Designing a nanobody against EthD

The target was an EthD protein from Actinomycetes, possibly one domain of it. Its site combined a helical face, running from Ile68 to Ala84, with a loop and a strand extending to Phe95.

Target sequence: MYQLTAVYAHPADPESFVAHYRDTHAKIAAQLPGAAFYDWHVCETLDGSTPPFFLAAVIGWESKDVAIASLGSDVGQRAVADLANFADAGCEMQFGEVTVEVPRP

Starting nanobody: QVQLVESGGGSVQAGGSLRLSCAASGTTDSIAAYGWFRQAPGKEREGVAALSVFFNVGYYADSVKGRFTVSLDNAKNTVYLQMNSLKPEDTALYYCAARTRMRLGSLRPENWDYWGQGTQVTVSA

Here is the predicted structure of the unmutated complex.
């Protein structure tokens, strides 16, 4: 399993960001070919302090090659292009092979 | 450890086209994105376009969408900005920039690691 972890910096307008992400961006990204899972959350801390990122998303594929093909597809290009519409503070992307310690349900 | 050299600027009448080039050298394997920025006299530097190297996806400021296209020749480590339907308000010093972290969506200048010296574009009415 190969995973993207995408983290978004705190935007100027958090409500507008979440609305666009939920209603537009996530719908595009959910169509990524071969995605085995995709989830996201608005970040928080356990003590109420400001988290270093505003929103985090994870997407997994069976392999690195499947991830590369998926992200290079027309859907992947549309998803990355859509970042300009809401991610004005930027989205950092990092990838890795998944080591499963406890399987997801 | 990345050097960026722009070329292709010049003067053109409104409605014309120009193609800017940015030759990258040094540790170019580390570049995750290229960007084009511009600064008119008395104005702040603004983002124009960017290209994710890995995804091969361009994204653009609203003011240039449909007119400008960013592209990359990986073999030459050269990024291009094709500027069509030029307007007098496109007159500016154009800068190439590069970023080593995969951070996308932002055209803000603070998020870019390397900069060229700029090439002048002048669009006459």
């Amino acid at each position: 399993m190969y995973q993207l972890t995408a983290v978004y910096a705190h935007p100027a307008d958090p409500e507008s960001f979440v609305a666009h992400y939920r209603d537009t961006h996530a719908k595009i990204a959910a169509q990524l070919p071969g995605a085995a899972f995709y989830d996201w959350h608005v970040c928080e801390t356990l003590d109420g302090s400001t988290p270093p990122f505003f929103l985090a998303a994870v997407i997994g594929w069976e392999s690195k090659d499947v991830a590369i093909a998926s992200l290079g597809s027309d859907v992947g290009q549309r998803a990355v292009a859509d970042l300009a519409n809401f991610a004005d503070a930027g989205c950092e992307m990092q990838f890795g092979e998944v080591t499963v310690e406890v399987p997801r349900p | 450890q990345v050097q960026l050299v722009e070329s292709g600027g010049g003067s053109v009448q409104a409605g014309g086209s120009l193609r800017l080039s940015c030759a990258a050298s040094g540790t170019t394997d580390s570049i995750a994105a290229y960007g084009w920025f511009r600064q008119a006299p008395g104005k702040e530097r603004e983002g124009v376009a960017a290209l994710s190297v890995f995804f091969n996806v361009g994204y653009y400021a609203d003011s240039v969408k449909g007119r400008f296209t960013v592209s990359l020749d990986n073999a030459k480590n050269t990024v291009y900005l094709q500027m069509n339907s030029l307007k007098p308000e496109d007159t500016a010093l154009y800068y190439c920039a590069a970023r080593t972290r995969m951070r996308l969506g932002s055209l803000r200048p603070e998020n870019w690691d390397y900069w060229g010296q700029g090439t002048q574009v002048t669009v006459s009415a």

Residues are numbered sequentially along each chain, without an antibody numbering scheme. All structures and binding effects here were computed, and none were measured.

At the start, the binder's CDR2 loop met the target's helical face through Phe54, Phe55, Val57 and Tyr59. In CDR3, Met102 and Leu104 made backbone hydrogen bonds to target Met93 and Cys91, while Arg101 formed a salt bridge with target Glu92.

The first design, R99L/T100R/R103L in CDR3, gave a predicted gain and was kept. Arg103 had hydrogen-bonded to the backbone of target Ala89 and touched Glu92. Leucine gave up that bond but lay along target Gly90, Cys91 and Glu92, suggesting that nonpolar cover suited this stretch. The other swaps made no lasting contact, though they may have contributed.

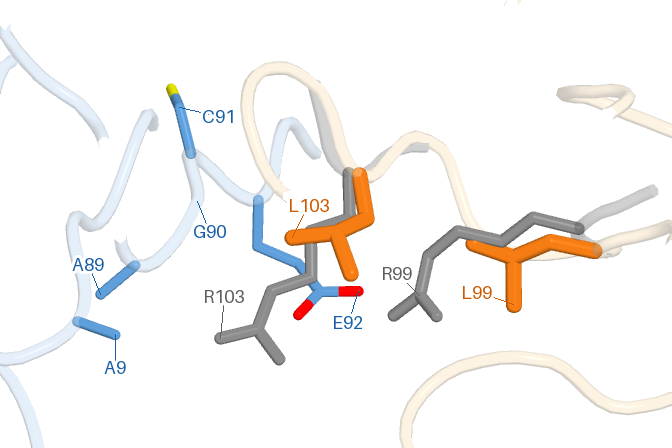
R103L and R99L near target Ala89 to Glu92, with old side chains gray, new ones orange and target residues blue. Only one of the repeated predictions is pictured each time, with dashes for its possible hydrogen bonds; the text counts only contacts that most of the models share.

S106D was predicted to bind more tightly and was carried forward. Like serine, the aspartate only grazed the target loop. Binder Arg108 gained a hydrogen bond to target Ala89's backbone while Leu103 lost touch with Cys91, so any benefit was probably indirect.

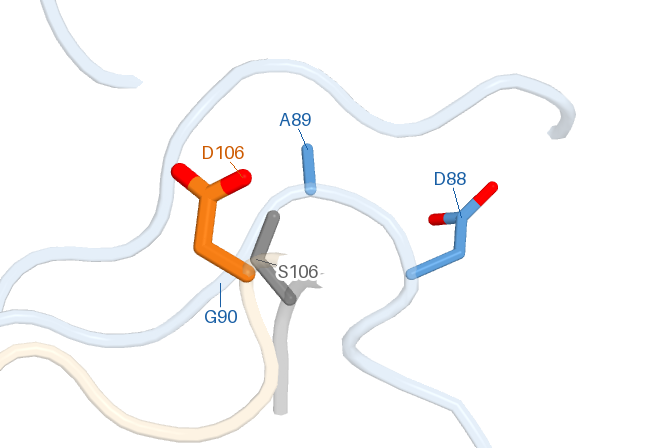
S106D beside target Asp88, Ala89 and Gly90.

R101K/L103D/D106R came out far behind in the prediction, with no reliable binding pose. It altered the salt bridge partner of target Glu92 and replaced the leucine beside that glutamate with another acid. Charge repulsion was plausible, but no swap could be singled out.

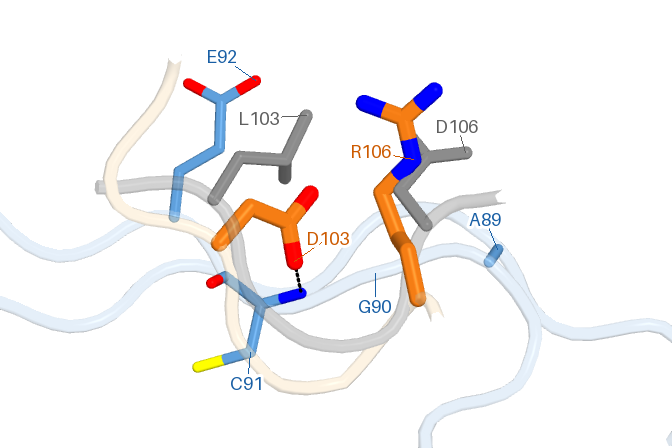
L103D and D106R with target Ala89 to Glu92.

D29S/A33N/D106S/N111D was expected to enhance affinity and became the best design so far. The CDR1 swaps and Asp111 made no steady contact, and the restored Ser106 just brushed target Gly90. Binder Leu103 regained target Cys91, but Arg108 lost its hydrogen bond and Phe54 loosened from target Ile68. These contacts did not explain the gain.

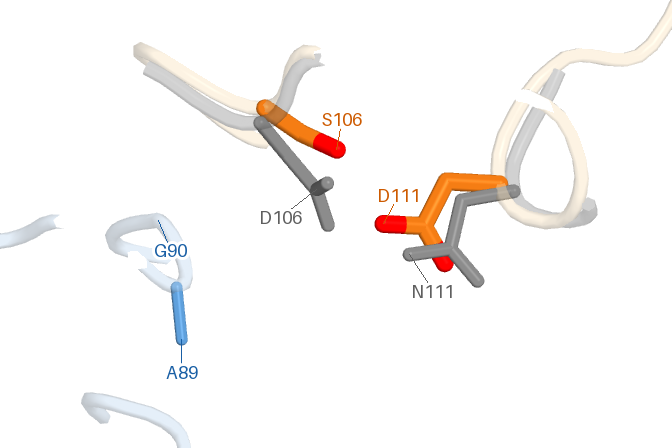
D106S and N111D with target Ala89 and Gly90.

S29D/N33T/S52A brought a predicted loss and was dropped. None of these CDR1 and CDR2 positions held the target before or after. Binder Phe54 actually gained contact with target Ile68 and Leu71, leaving the cause unclear.

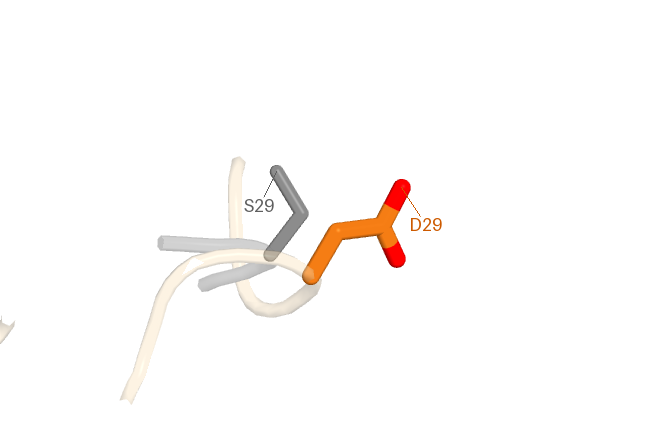
S29D, with no target residue close enough to draw.

F54L/F55Y/Y59F/M102Y was predicted to be severely damaging. Leu54 lost even phenylalanine's faint contact with target Ile68, and Tyr55 no longer reached Met93. Phe59 added contact with target Leu83 but lacked the hydroxyl that had bonded to Val80's backbone. Tyr102 kept methionine's contacts, which pointed tentatively to the CDR2 swaps.

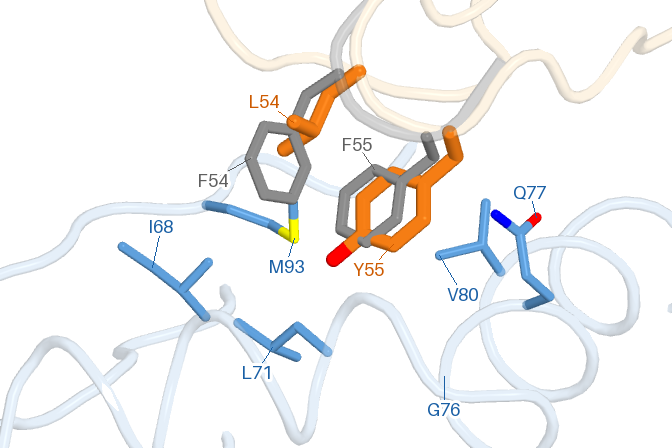
F55Y and F54L among target Ile68, Leu71, Gln77, Val80 and Met93.

A32E/G105P/R108K left predicted binding about the same and was not adopted. Gly105 had skimmed target Gly90, whereas proline rested against Leu83. Glu32 and Lys108 made no steady contact. Binder Phe54 settled onto target Ile68, Leu71 and Gly72, but Leu104 withdrew from Val80, Leu83 and Met93, perhaps cancelling the benefit.

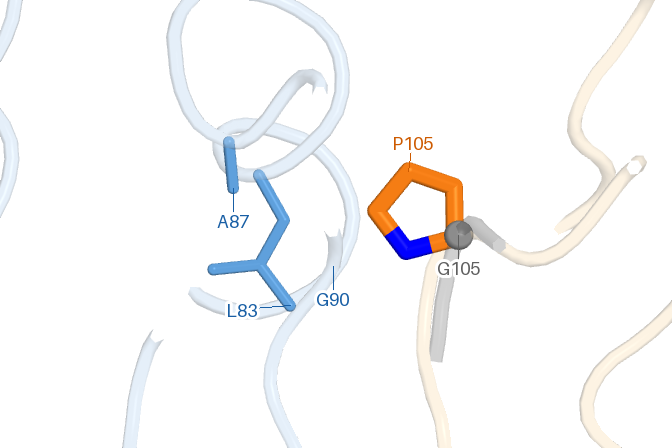
G105P beside target Leu83, Ala87 and Gly90.

R108K alone was predicted to be tolerated, with no advantage, so arginine stayed. Both positive side chains only brushed target Ala89, as befitted a position at the rim of the interface.

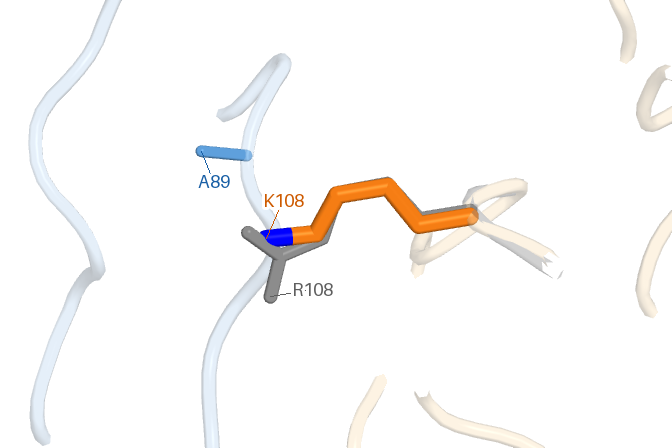
R108K beside target Ala89.

A32E/S52A/G105P came out ahead in the prediction and became the best design so far. Pro105 again met target Leu83, and binder Phe54 covered Ile68, Leu71 and Gly72. Leu104 released target Leu83 and Met93 but this time held Val80. Glu32 and Ala52 made no steady contact. The earlier, neutral proline design differed only at 52 and 108, so Ala52 may have helped position CDR2, although it had also appeared in a losing design.

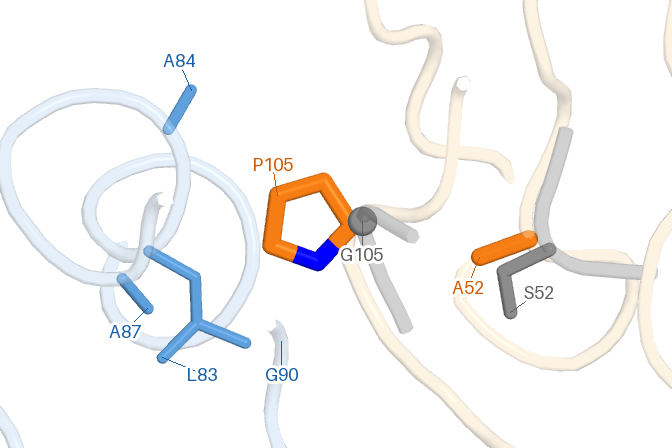
G105P and S52A with target Leu83, Ala84, Ala87 and Gly90.

F55Y/Y59M/P105W/R108W produced a large predicted loss. Tyr55 kept its nonpolar contacts but lost the backbone hydrogen bond to target Gln77, and Met59 could not reproduce tyrosine's bond to Val80. Trp105 traded target Leu83 for Ala84 and a backbone bond with Gly90, while Trp108 stayed peripheral. Lost polar anchors and added bulk were both possible causes.

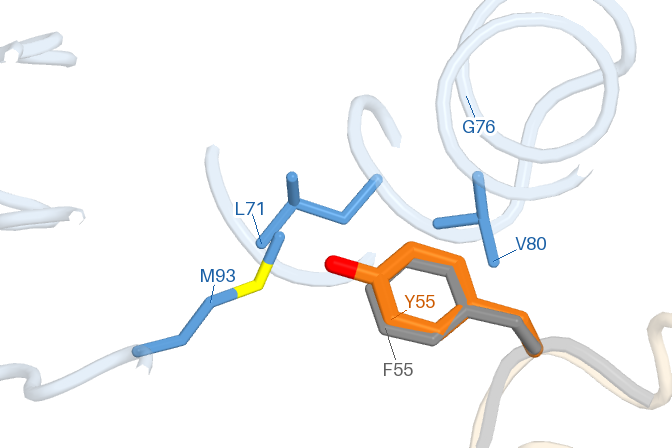
F55Y with target Leu71, Gly76, Val80 and Met93.

F55R/Y59R/R101L was expected to reduce affinity sharply, and no dependable pose emerged. Arginines replaced the aromatic rings that had covered target Leu71, Val80 and Ala84, probably a poor match for that nonpolar surface. Leu101 also could not form the salt bridge with target Glu92.

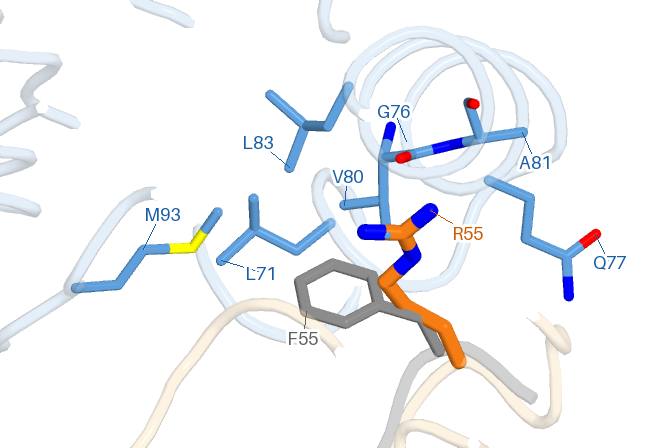
F55R laid onto the earlier design's pose, near target Leu71, Gln77, Val80 and Met93.

F54S by itself was predicted to bind far more weakly. The ring had spanned target Ile68, Leu71 and Gly72, and the small, polar serine held none of them. Binder Phe55 also lost target Gln77 and Val80, and Val57 lost Ala81, suggesting that Phe54 braced the whole CDR2 loop.

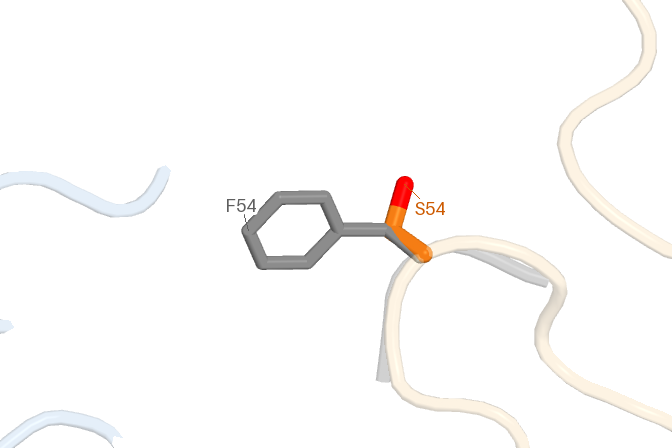
F54S, with the old binder laid onto the new pose and no target residue close enough to draw.

V57T/L104I/P105R fell far behind in the prediction. Threonine, shaped like valine but more polar, kept target Val80 and lost Gln77 and Ala81. Ile104 retained the backbone bond to target Cys91 while shifting from Val80 to Leu83 and Met93. Arg105 reached past Leu83 to target Ala84, and binder Tyr59 lost its hold on Val80 and Ala84, possibly through crowding.

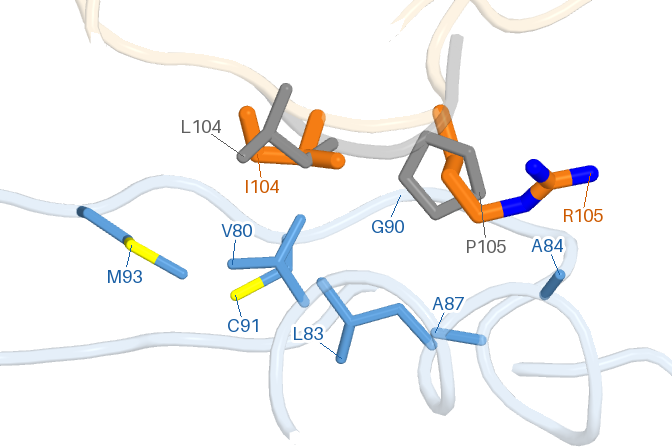
L104I and P105R among target Val80, Leu83, Ala84, Cys91 and Met93.

P105A/R108K/D111Y was predicted to be damaging. Alanine still touched target Leu83, while Lys108 and Tyr111 made no steady contact. Binder Leu104 regained target Leu83 and Met93, but Leu103 slipped off Gly90 and Cys91. A more flexible CDR3 was one possible reason.

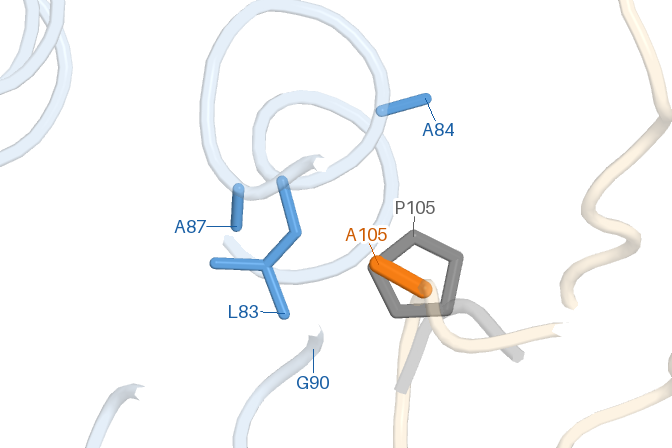
P105A near target Leu83, Ala84, Ala87 and Gly90.

P105S led to a predicted loss. Serine kept target Leu83 and added a hydrogen bond to Ala87's backbone, and binder Leu104 again recovered Leu83 and Met93. Since these extra contacts did not compensate, proline's value probably lay in its ring restraining the loop.

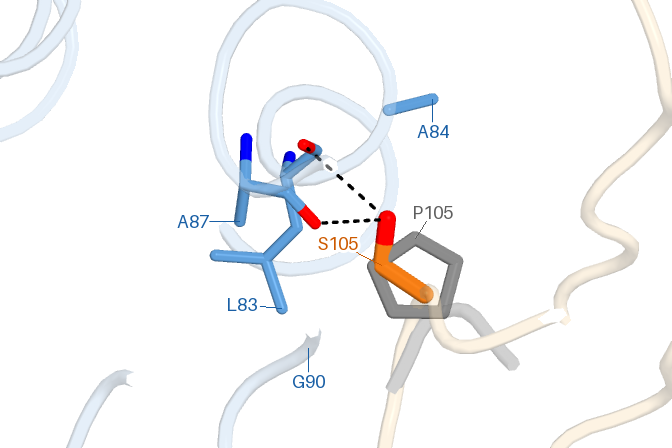
P105S beside target Leu83, Ala84, Ala87 and Gly90.

P105H was expected to reduce affinity greatly. Histidine extended from target Leu83 to Ala84, as arginine had. Although binder Leu104 gained contacts, Tyr59 again lost target Val80 and Ala84, and Val57 lost Ala81. A bulky residue here seemed to displace CDR2 from the helical face.

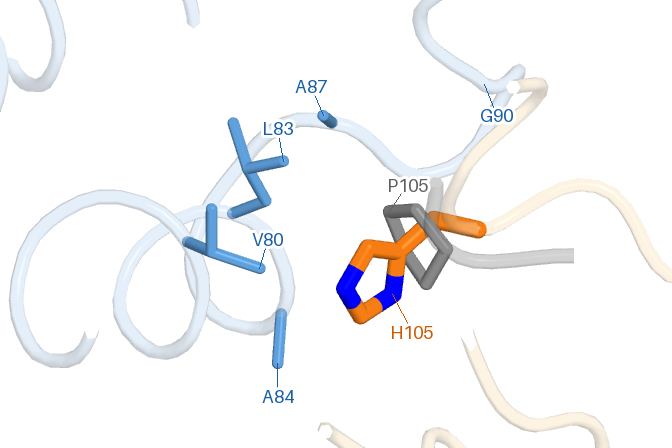
P105H with target Val80, Leu83, Ala84, Ala87 and Gly90.

The best design overall was the one made by A32E/S52A/G105P, which also carried D29S/A33N/R99L/T100R/R103L/N111D. It was predicted to bind far more tightly than the starting nanobody, with a confidently modelled interface.

Final nanobody: QVQLVESGGGSVQAGGSLRLSCAASGTTSSIENYGWFRQAPGKEREGVAALAVFFNVGYYADSVKGRFTVSLDNAKNTVYLQMNSLKPEDTALYYCAALRRMLLPSLRPEDWDYWGQGTQVTVSA

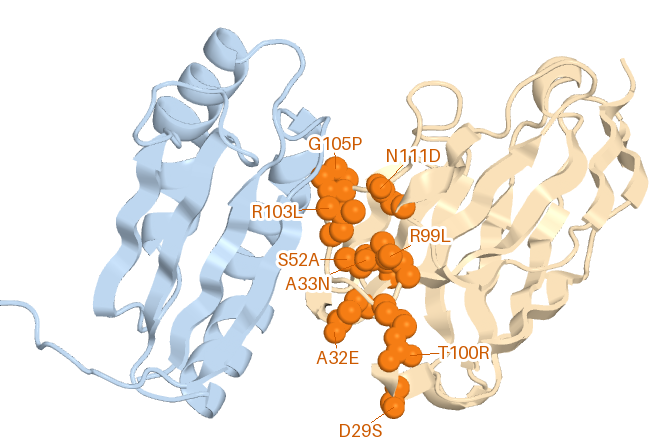
The final complex, with the target pale blue, the binder pale orange and side chains that differ from the start as orange spheres.

On this target's helical face, the predictions favored nonpolar and aromatic side chains. Binder Phe54 covered target Ile68, Leu71 and Gly72, with Phe55 and Val57 around Val80 and Tyr59 adding a hydrogen bond to its backbone. Along the target's strand, they favored backbone pairing through binder Met102 and Leu104, nonpolar cover from Leu103, and Arg101 opposite target Glu92. The best design joined these patches with a compact, rigid Pro105 against target Leu83.

The clearest things to avoid were a small polar residue at binder position 54 and either bulk or lost rigidity at 105. Charge at 55 or 59, removal of Tyr59's hydroxyl, replacement of Arg101 and an acid at 103 also looked unfavorable in the predictions, though each was tested only alongside other swaps.